Substitutions in a nanobody designed against an AbrB/MazE/SpoVT family protein

The target was an AbrB/MazE/SpoVT family DNA-binding domain-containing protein from Metabacillus idriensis.

Target sequence: MQVNHDAAAVRIVELRTGGKITVPKPFRDMFLKDDRLVEISIKEGKYIVLHEFDYVKRTSNNLKLIGSRKIDLKGCLVIPNKARLALGIHEKDYLELHQEGEQIIKKYITNK

Starting nanobody, numbered sequentially along the chain: EVQLVESGGGLVQAGGSLRLSCVASGITISNNIMAWYRQPPGNERDWVATIWYGFTRYADSVKGRFTVSRDNAKNTLYLQMNSLEPEDTATYYCWDFDNDIWGQGTLVTVSS

Predicted starting complex, target first:
Amino acid sequence: MQVNHDAAAVRIVELRTGGKITVPKPFRDMFLKDDRLVEISIKEGKYIVLHEFDYVKRTSNNLKLIGSRKIDLKGCLVIPNKARLALGIHEKDYLELHQEGEQIIKKYITNK
Amino acid sequence: EVQLVESGGGLVQAGGSLRLSCVASGITISNNIMAWYRQPPGNERDWVATIWYGFTRYADSVKGRFTVSRDNAKNTLYLQMNSLEPEDTATYYCWDFDNDIWGQGTLVTVSS
């Protein structure tokens, strides 16, 4: 069984001007049923999490809800400024996107 | 009135230690995401550390030398700074994520 290969779907994206990232198609397709709306939370003061609606209602003891955002038709999503400040991430940083169950983004900074 | 007041800055020799305090008034910080930032002379504010409950995260440049902590009974955020280097010279600010409030800063000067 190739579970480890499939579970390790990882993409690297740049945090662009205005806090924008391009969410790769495999990840943004997870939100089509919600009209590309995602909820954004901070997990454990370390990770930005993109998740479907109702996720925070089920698990709240290590998630701080920031709000909801829409991934546009080109796959662009704005990461709220307060979330960026809380995690110390800046424009030109690279973020490693992971799918882990209902969670998509983990912070990862690549300085080459 | 709602405010954060930093203290504990001063002049210290390289290799020395300082403990900064950030006392909150008008709000309770025990459940909030709290962060330390610093602004070196002539530069932008740089993220130093974040704390939420027992979860902590540090900038790579201070990891292992600085410790962020909180005393909920005193409504106070702390930054213990050890093994100080001249590059740590900056004005240090505390920030309350939940209320979006910054302190006025406390100056740390590390001499060779």

All structures and binding effects here are computed predictions, and experiments might show something different.

1. The Arg57Lys/Phe97Tyr mutant was predicted to lose much of its affinity for the target. In the starting nanobody, Arg57 of CDR2 lay against target Lys46, close to the like charge of Lys107. Phe97 of CDR3 packed against target Ile42, Ile66, Lys82 and Ala86, and its backbone hydrogen-bonded to Lys82. Lysine kept the positive charge, while tyrosine added a hydroxyl that may have suited the largely nonpolar site poorly. The mutant could not be placed reliably on the target, and the two effects could not be separated.

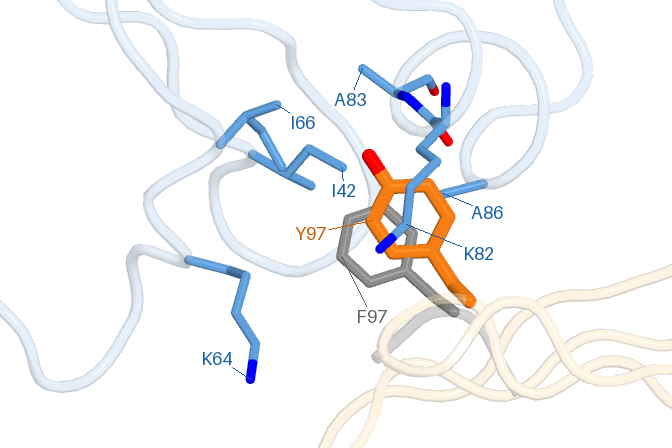
Phe97Tyr, overlaid on the parent's pose near target Ile42, Ile66, Lys82 and Ala86, with the old side chain in gray, the new one in orange and target residues in blue. Here and below, any dashes link polar atoms that lie close in one sampled model; some don't hold up in repeat predictions, and the text doesn't count them.

2. Relative to the parent sequence, Trp95Thr greatly weakened the modelled association. The indole of CDR3 residue Trp95 had covered Lys82, Leu85 and Ala86 on a target helix. Threonine is probably too small to span that surface, and no dependable binding geometry emerged.

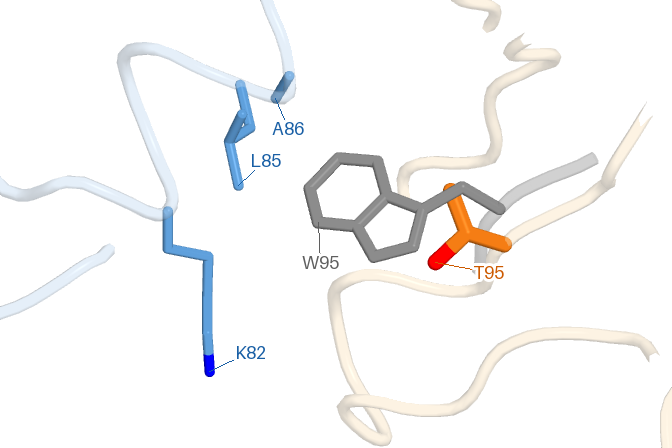
Trp95Thr beside target Lys82, Leu85 and Ala86.

3. Where Thr50Val was introduced, predicted affinity fell sharply. Thr50, in CDR2, had hydrogen-bonded to the backbone of target Ala86. Valine has almost the same shape but no hydroxyl, so it presumably gave up that bond without reaching anything new. Its position on the target remained uncertain.

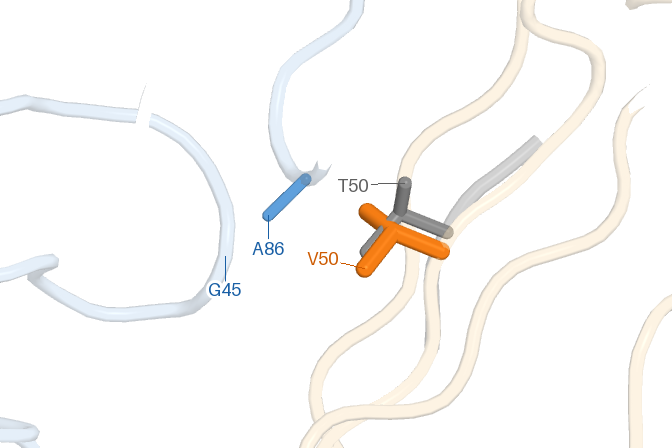
Thr50Val near target Gly45 and Ala86.

4. The Phe97Glu/Asp98Asn mutant was expected to lose a great deal of affinity. Glutamate put a charge where the nanobody's phenyl ring had met nonpolar target side chains. Asparagine removed the charge with which neighboring Asp98 had formed a salt bridge to target Lys64. Either could have been costly, and the model offered no convincing complex in which to tell them apart.

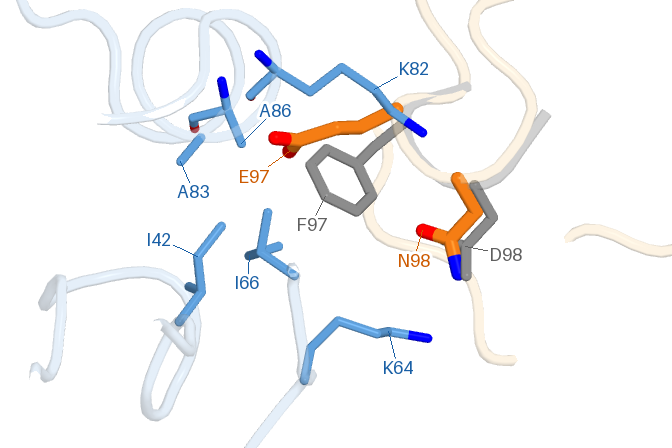
Phe97Glu and Asp98Asn, overlaid on the parent's pose near target Ile42, Lys64, Ile66, Lys82 and Ala86.

5. Compared with the parent sequence, Thr50Ser with Asp98Gly weakened the predicted association. Serine retained a hydroxyl that could in principle bond to target Ala86, whereas glycine could not pair with target Lys64 and would make CDR3 more flexible. The missing salt bridge was a plausible cause, although serine was not tested alone and the binding mode was unresolved.

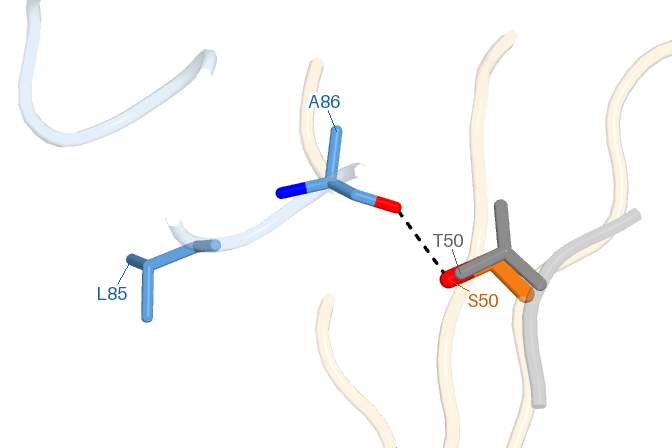
Thr50Ser beside target Leu85 and Ala86.

6. With Phe55Tyr and Arg57Gln in CDR2, computed affinity climbed. Phe55 had packed against the target loop residues Glu44 and Asn62, and tyrosine kept the contact with Glu44. Gln57 rested on target Lys46 as arginine had, but no longer brought a positive charge near Lys107. Relief of repulsion was a reasonable explanation, though the tyrosine may also have contributed. This mutant became the parent sequence.

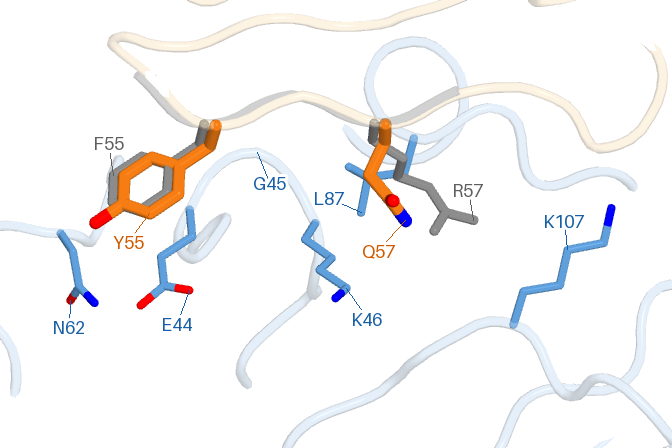
Phe55Tyr and Arg57Gln among target Glu44, Lys46, Asn62 and Lys107.

7. The Thr50Met mutant was predicted to gain affinity. Methionine gave up the hydrogen bond to target Ala86 and packed against Gly45, while framework Trp47 of the nanobody now bonded to the Ala86 backbone. Elsewhere, nanobody Ile33 and Phe97 lost contact with target Ile42, and Trp52 with Glu44. The threonine hydroxyl was therefore dispensable in this parent. A long, flexible side chain apparently reached a surface that short, branched valine could not. The substitution was carried forward.

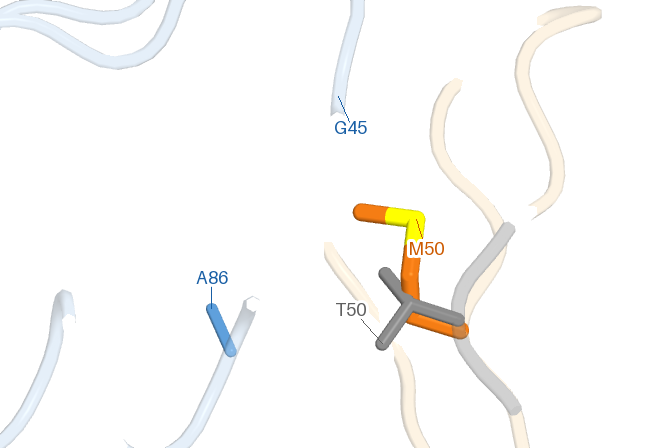
Thr50Met near target Gly45 and Ala86.

8. Relative to the parent sequence, Asp98Glu strengthened the modelled association. Glutamate kept the salt bridge to target Lys64 and added a backbone hydrogen bond to Lys82. Nanobody Trp52 regained target Glu44 and framework Trp102 came to rest on Leu85, although Phe97 lost Ala86. The extra methylene may have let CDR3 settle against the helix while the charges stayed paired. This mutant became the new parent sequence.

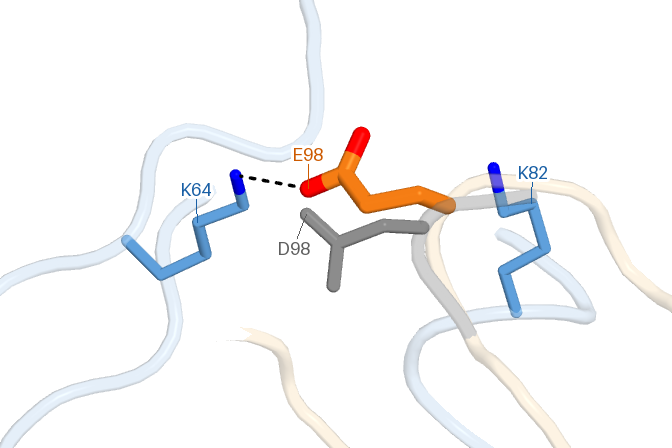
Asp98Glu with target Lys64 and Lys82.

9. Where Phe97Val was made, predicted affinity dropped steeply. In the current parent, Phe97 lay against target Lys64, Ile66 and Lys82, with a backbone hydrogen bond to Lys82. Valine touched Lys82 and Ala86 but lost the bond and the strand residues Lys64 and Ile66. Nanobody Trp95 also lost target Ala86, and Trp102 lost Leu85. Nonpolar character alone was evidently insufficient, and the ring's reach from helix to strand seemed to matter.

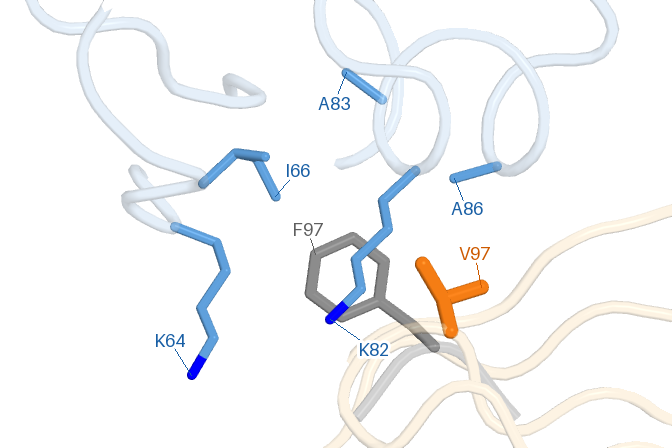
Phe97Val among target Lys64, Ile66, Lys82 and Ala86.

10. The Ile33Leu mutant was expected to keep about the affinity of the parent sequence. Ile33, in CDR1, had packed against target Lys64, whereas leucine met Ala86. Nanobody Tyr55, which by now also touched target Asn62, lost that contact. One nonpolar contact seemed to substitute for another, and with no clear gain, isoleucine was retained.

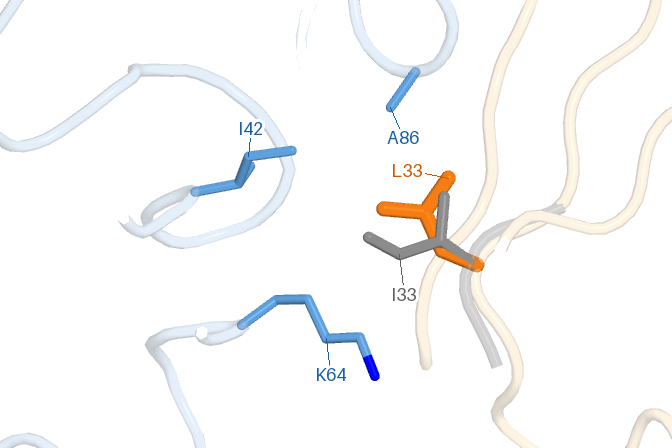
Ile33Leu near target Ile42, Lys64 and Ala86.

11. Compared with the parent sequence, Ile33Glu severely weakened the predicted association. A carboxylate near target Lys64 might have offered a salt bridge, but that lysine was already paired with nanobody Glu98. No trustworthy arrangement of the complex was found. Since isoleucine and leucine both served here, partly burying a charge was the likely penalty.

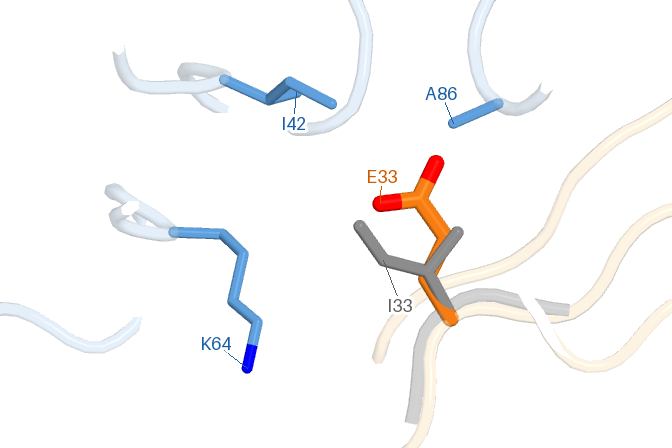
Ile33Glu, overlaid on the parent's pose near target Ile42, Lys64 and Ala86.

12. With Tyr55Ile and Gln57Arg, computed affinity slipped. Isoleucine still packed against target Glu44 and Asn62, and arginine against Lys46, but nanobody Trp52 lost Glu44. The return of a positive charge beside a lysine fitted the repulsion proposed for mutant 6. However, position 55 had again changed at the same time, and the loss of its ring could also have been responsible.

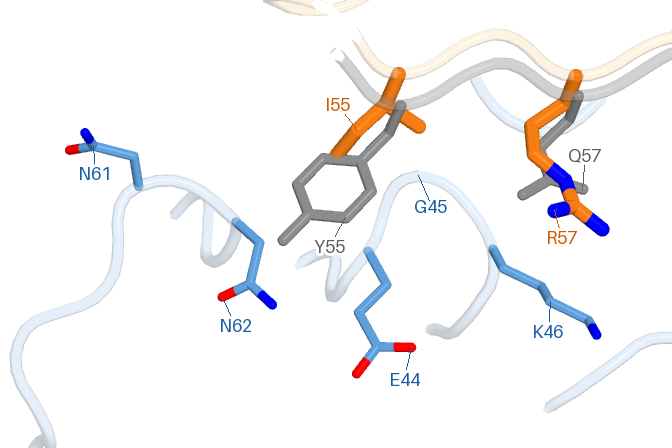
Tyr55Ile and Gln57Arg beside target Glu44, Lys46 and Asn62.

13. The Phe97Arg mutant was predicted to lose much of its affinity. Arginine is long enough to replace the nanobody's ring, but it brought a positive charge to a site flanked by target Lys64 and Lys82. Repulsion and poorer packing against Ile66 were plausible causes, though the model could not dock this mutant with any certainty.

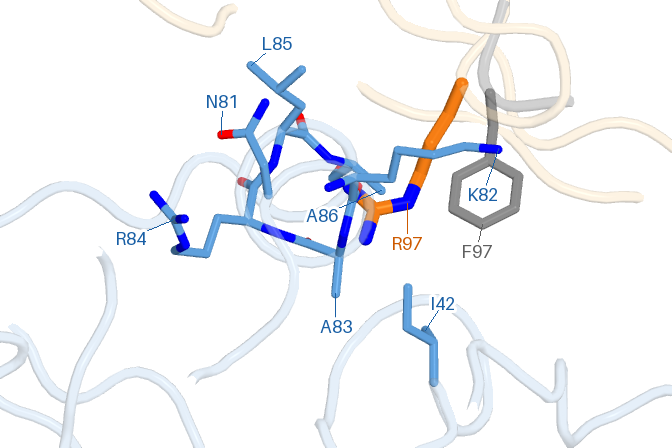
Phe97Arg, overlaid on the parent's pose near target Ile42, Lys82, Leu85 and Ala86.

14. Relative to the parent sequence, Tyr55Phe with Phe97Pro greatly weakened the modelled association. Phe55 kept the contacts with target Glu44 and Asn62. Pro97 only grazed target Lys82, losing the backbone hydrogen bond and the packing against Lys64 and Ile66. Nanobody Glu98 gained packing against Lys64, but Trp52, Trp95 and Trp102 lost target Glu44, Lys82 and Leu85, respectively. These changes pointed toward proline, which is small and constrains the backbone, although its effect was not isolated.

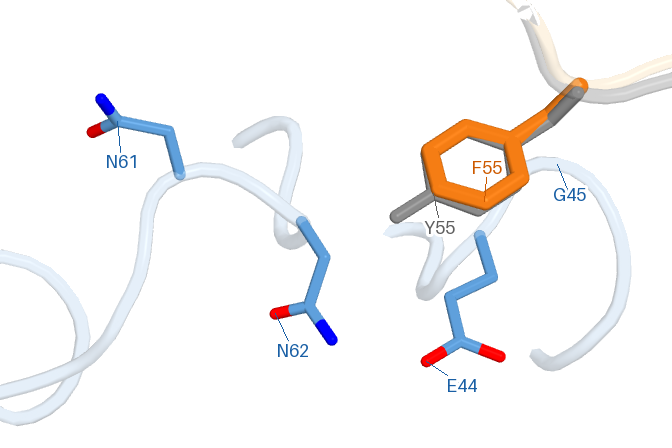
Tyr55Phe near target Glu44, Gly45, Asn61 and Asn62.

15. Where Phe97Asp was introduced, predicted affinity fell steeply, and no reliable complex was obtained. Aspartate might have complemented target Lys64 and Lys82, yet it fared as poorly as arginine. This suggested that the nanobody's ring had exploited the hydrocarbon stems of those lysines, together with Ile66, and that neither charge could replace such packing.

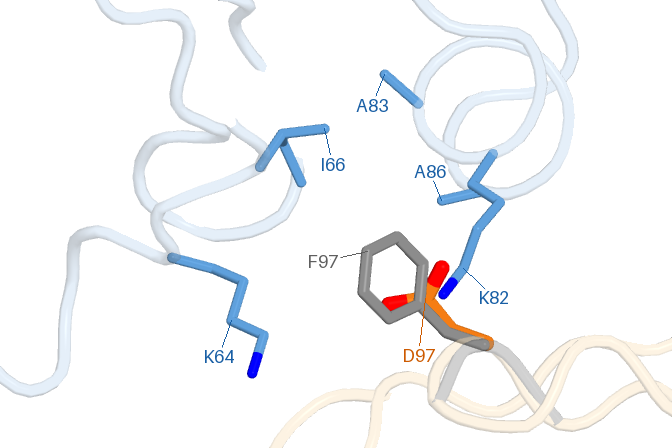
Phe97Asp, overlaid on the parent's pose near target Lys64, Ile66 and Lys82.

16. The Tyr55His/Asp100Tyr mutant was expected to lose a large part of its affinity. Histidine offered a smaller, more polar ring to target Glu44 and Asn62. Asp100, in CDR3, had only brushed target Lys82 and Leu85, and tyrosine added bulk there while removing a negative charge. The mutant had no well-defined position on the target, and the parent's contacts did not explain so large a loss.

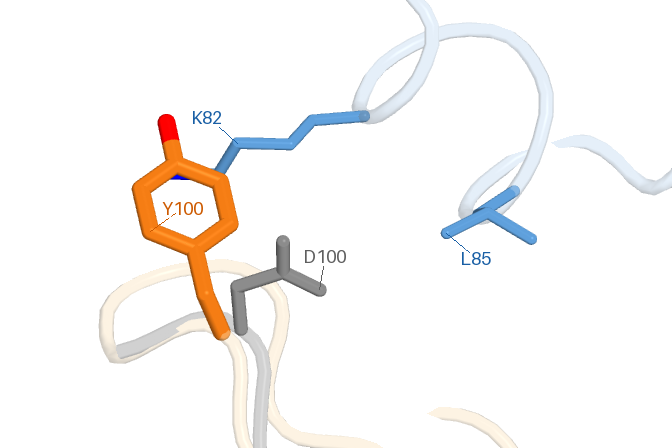
Asp100Tyr, overlaid on the parent's pose beside target Lys82 and Leu85.

The best design overall was mutant 8, which carried Thr50Met, Phe55Tyr, Arg57Gln and Asp98Glu. It was predicted to bind far better than the starting nanobody, with moderate confidence in the modelled interface.

Final sequence: EVQLVESGGGLVQAGGSLRLSCVASGITISNNIMAWYRQPPGNERDWVAMIWYGYTQYADSVKGRFTVSRDNAKNTLYLQMNSLEPEDTATYYCWDFENDIWGQGTLVTVSS

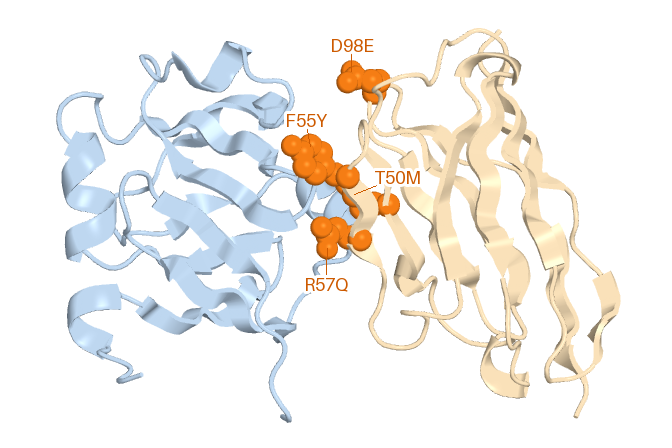
The whole final complex, with the target in pale blue, the nanobody in pale orange and side chains that differ from the start as orange spheres.

The predictions favored a binder that covered the target helix from Lys82 to Leu87 with aromatic side chains. Nanobody Trp95 lay across this helix, supported by Trp102 and by framework Tyr37 and Trp47, which bonded to the backbones of target Leu85 and Ala86. Phe97 linked the helix to Lys64 and Ile66 on the strand, and every mutant that replaced it fared much worse. Next to it, position 98 was best served by glutamate, paired with target Lys64.

In CDR2, Trp52 covered target Glu44 and the stretch from Asn61 to Lys64, although it was never varied. The predictions favored methionine at position 50, reaching target Gly45, and tyrosine at 55 together with neutral glutamine at 57, facing Glu44, Asn62 and Lys46. Position 33 of CDR1 accepted isoleucine or leucine. They argued against shrinking the aromatic side chains at 95 or 97, placing a charge at 33 or 97, and putting valine at 50. Less certainly, because those substitutions came in pairs, they also disfavored removing the negative charge at 98 or restoring a positive one at 57.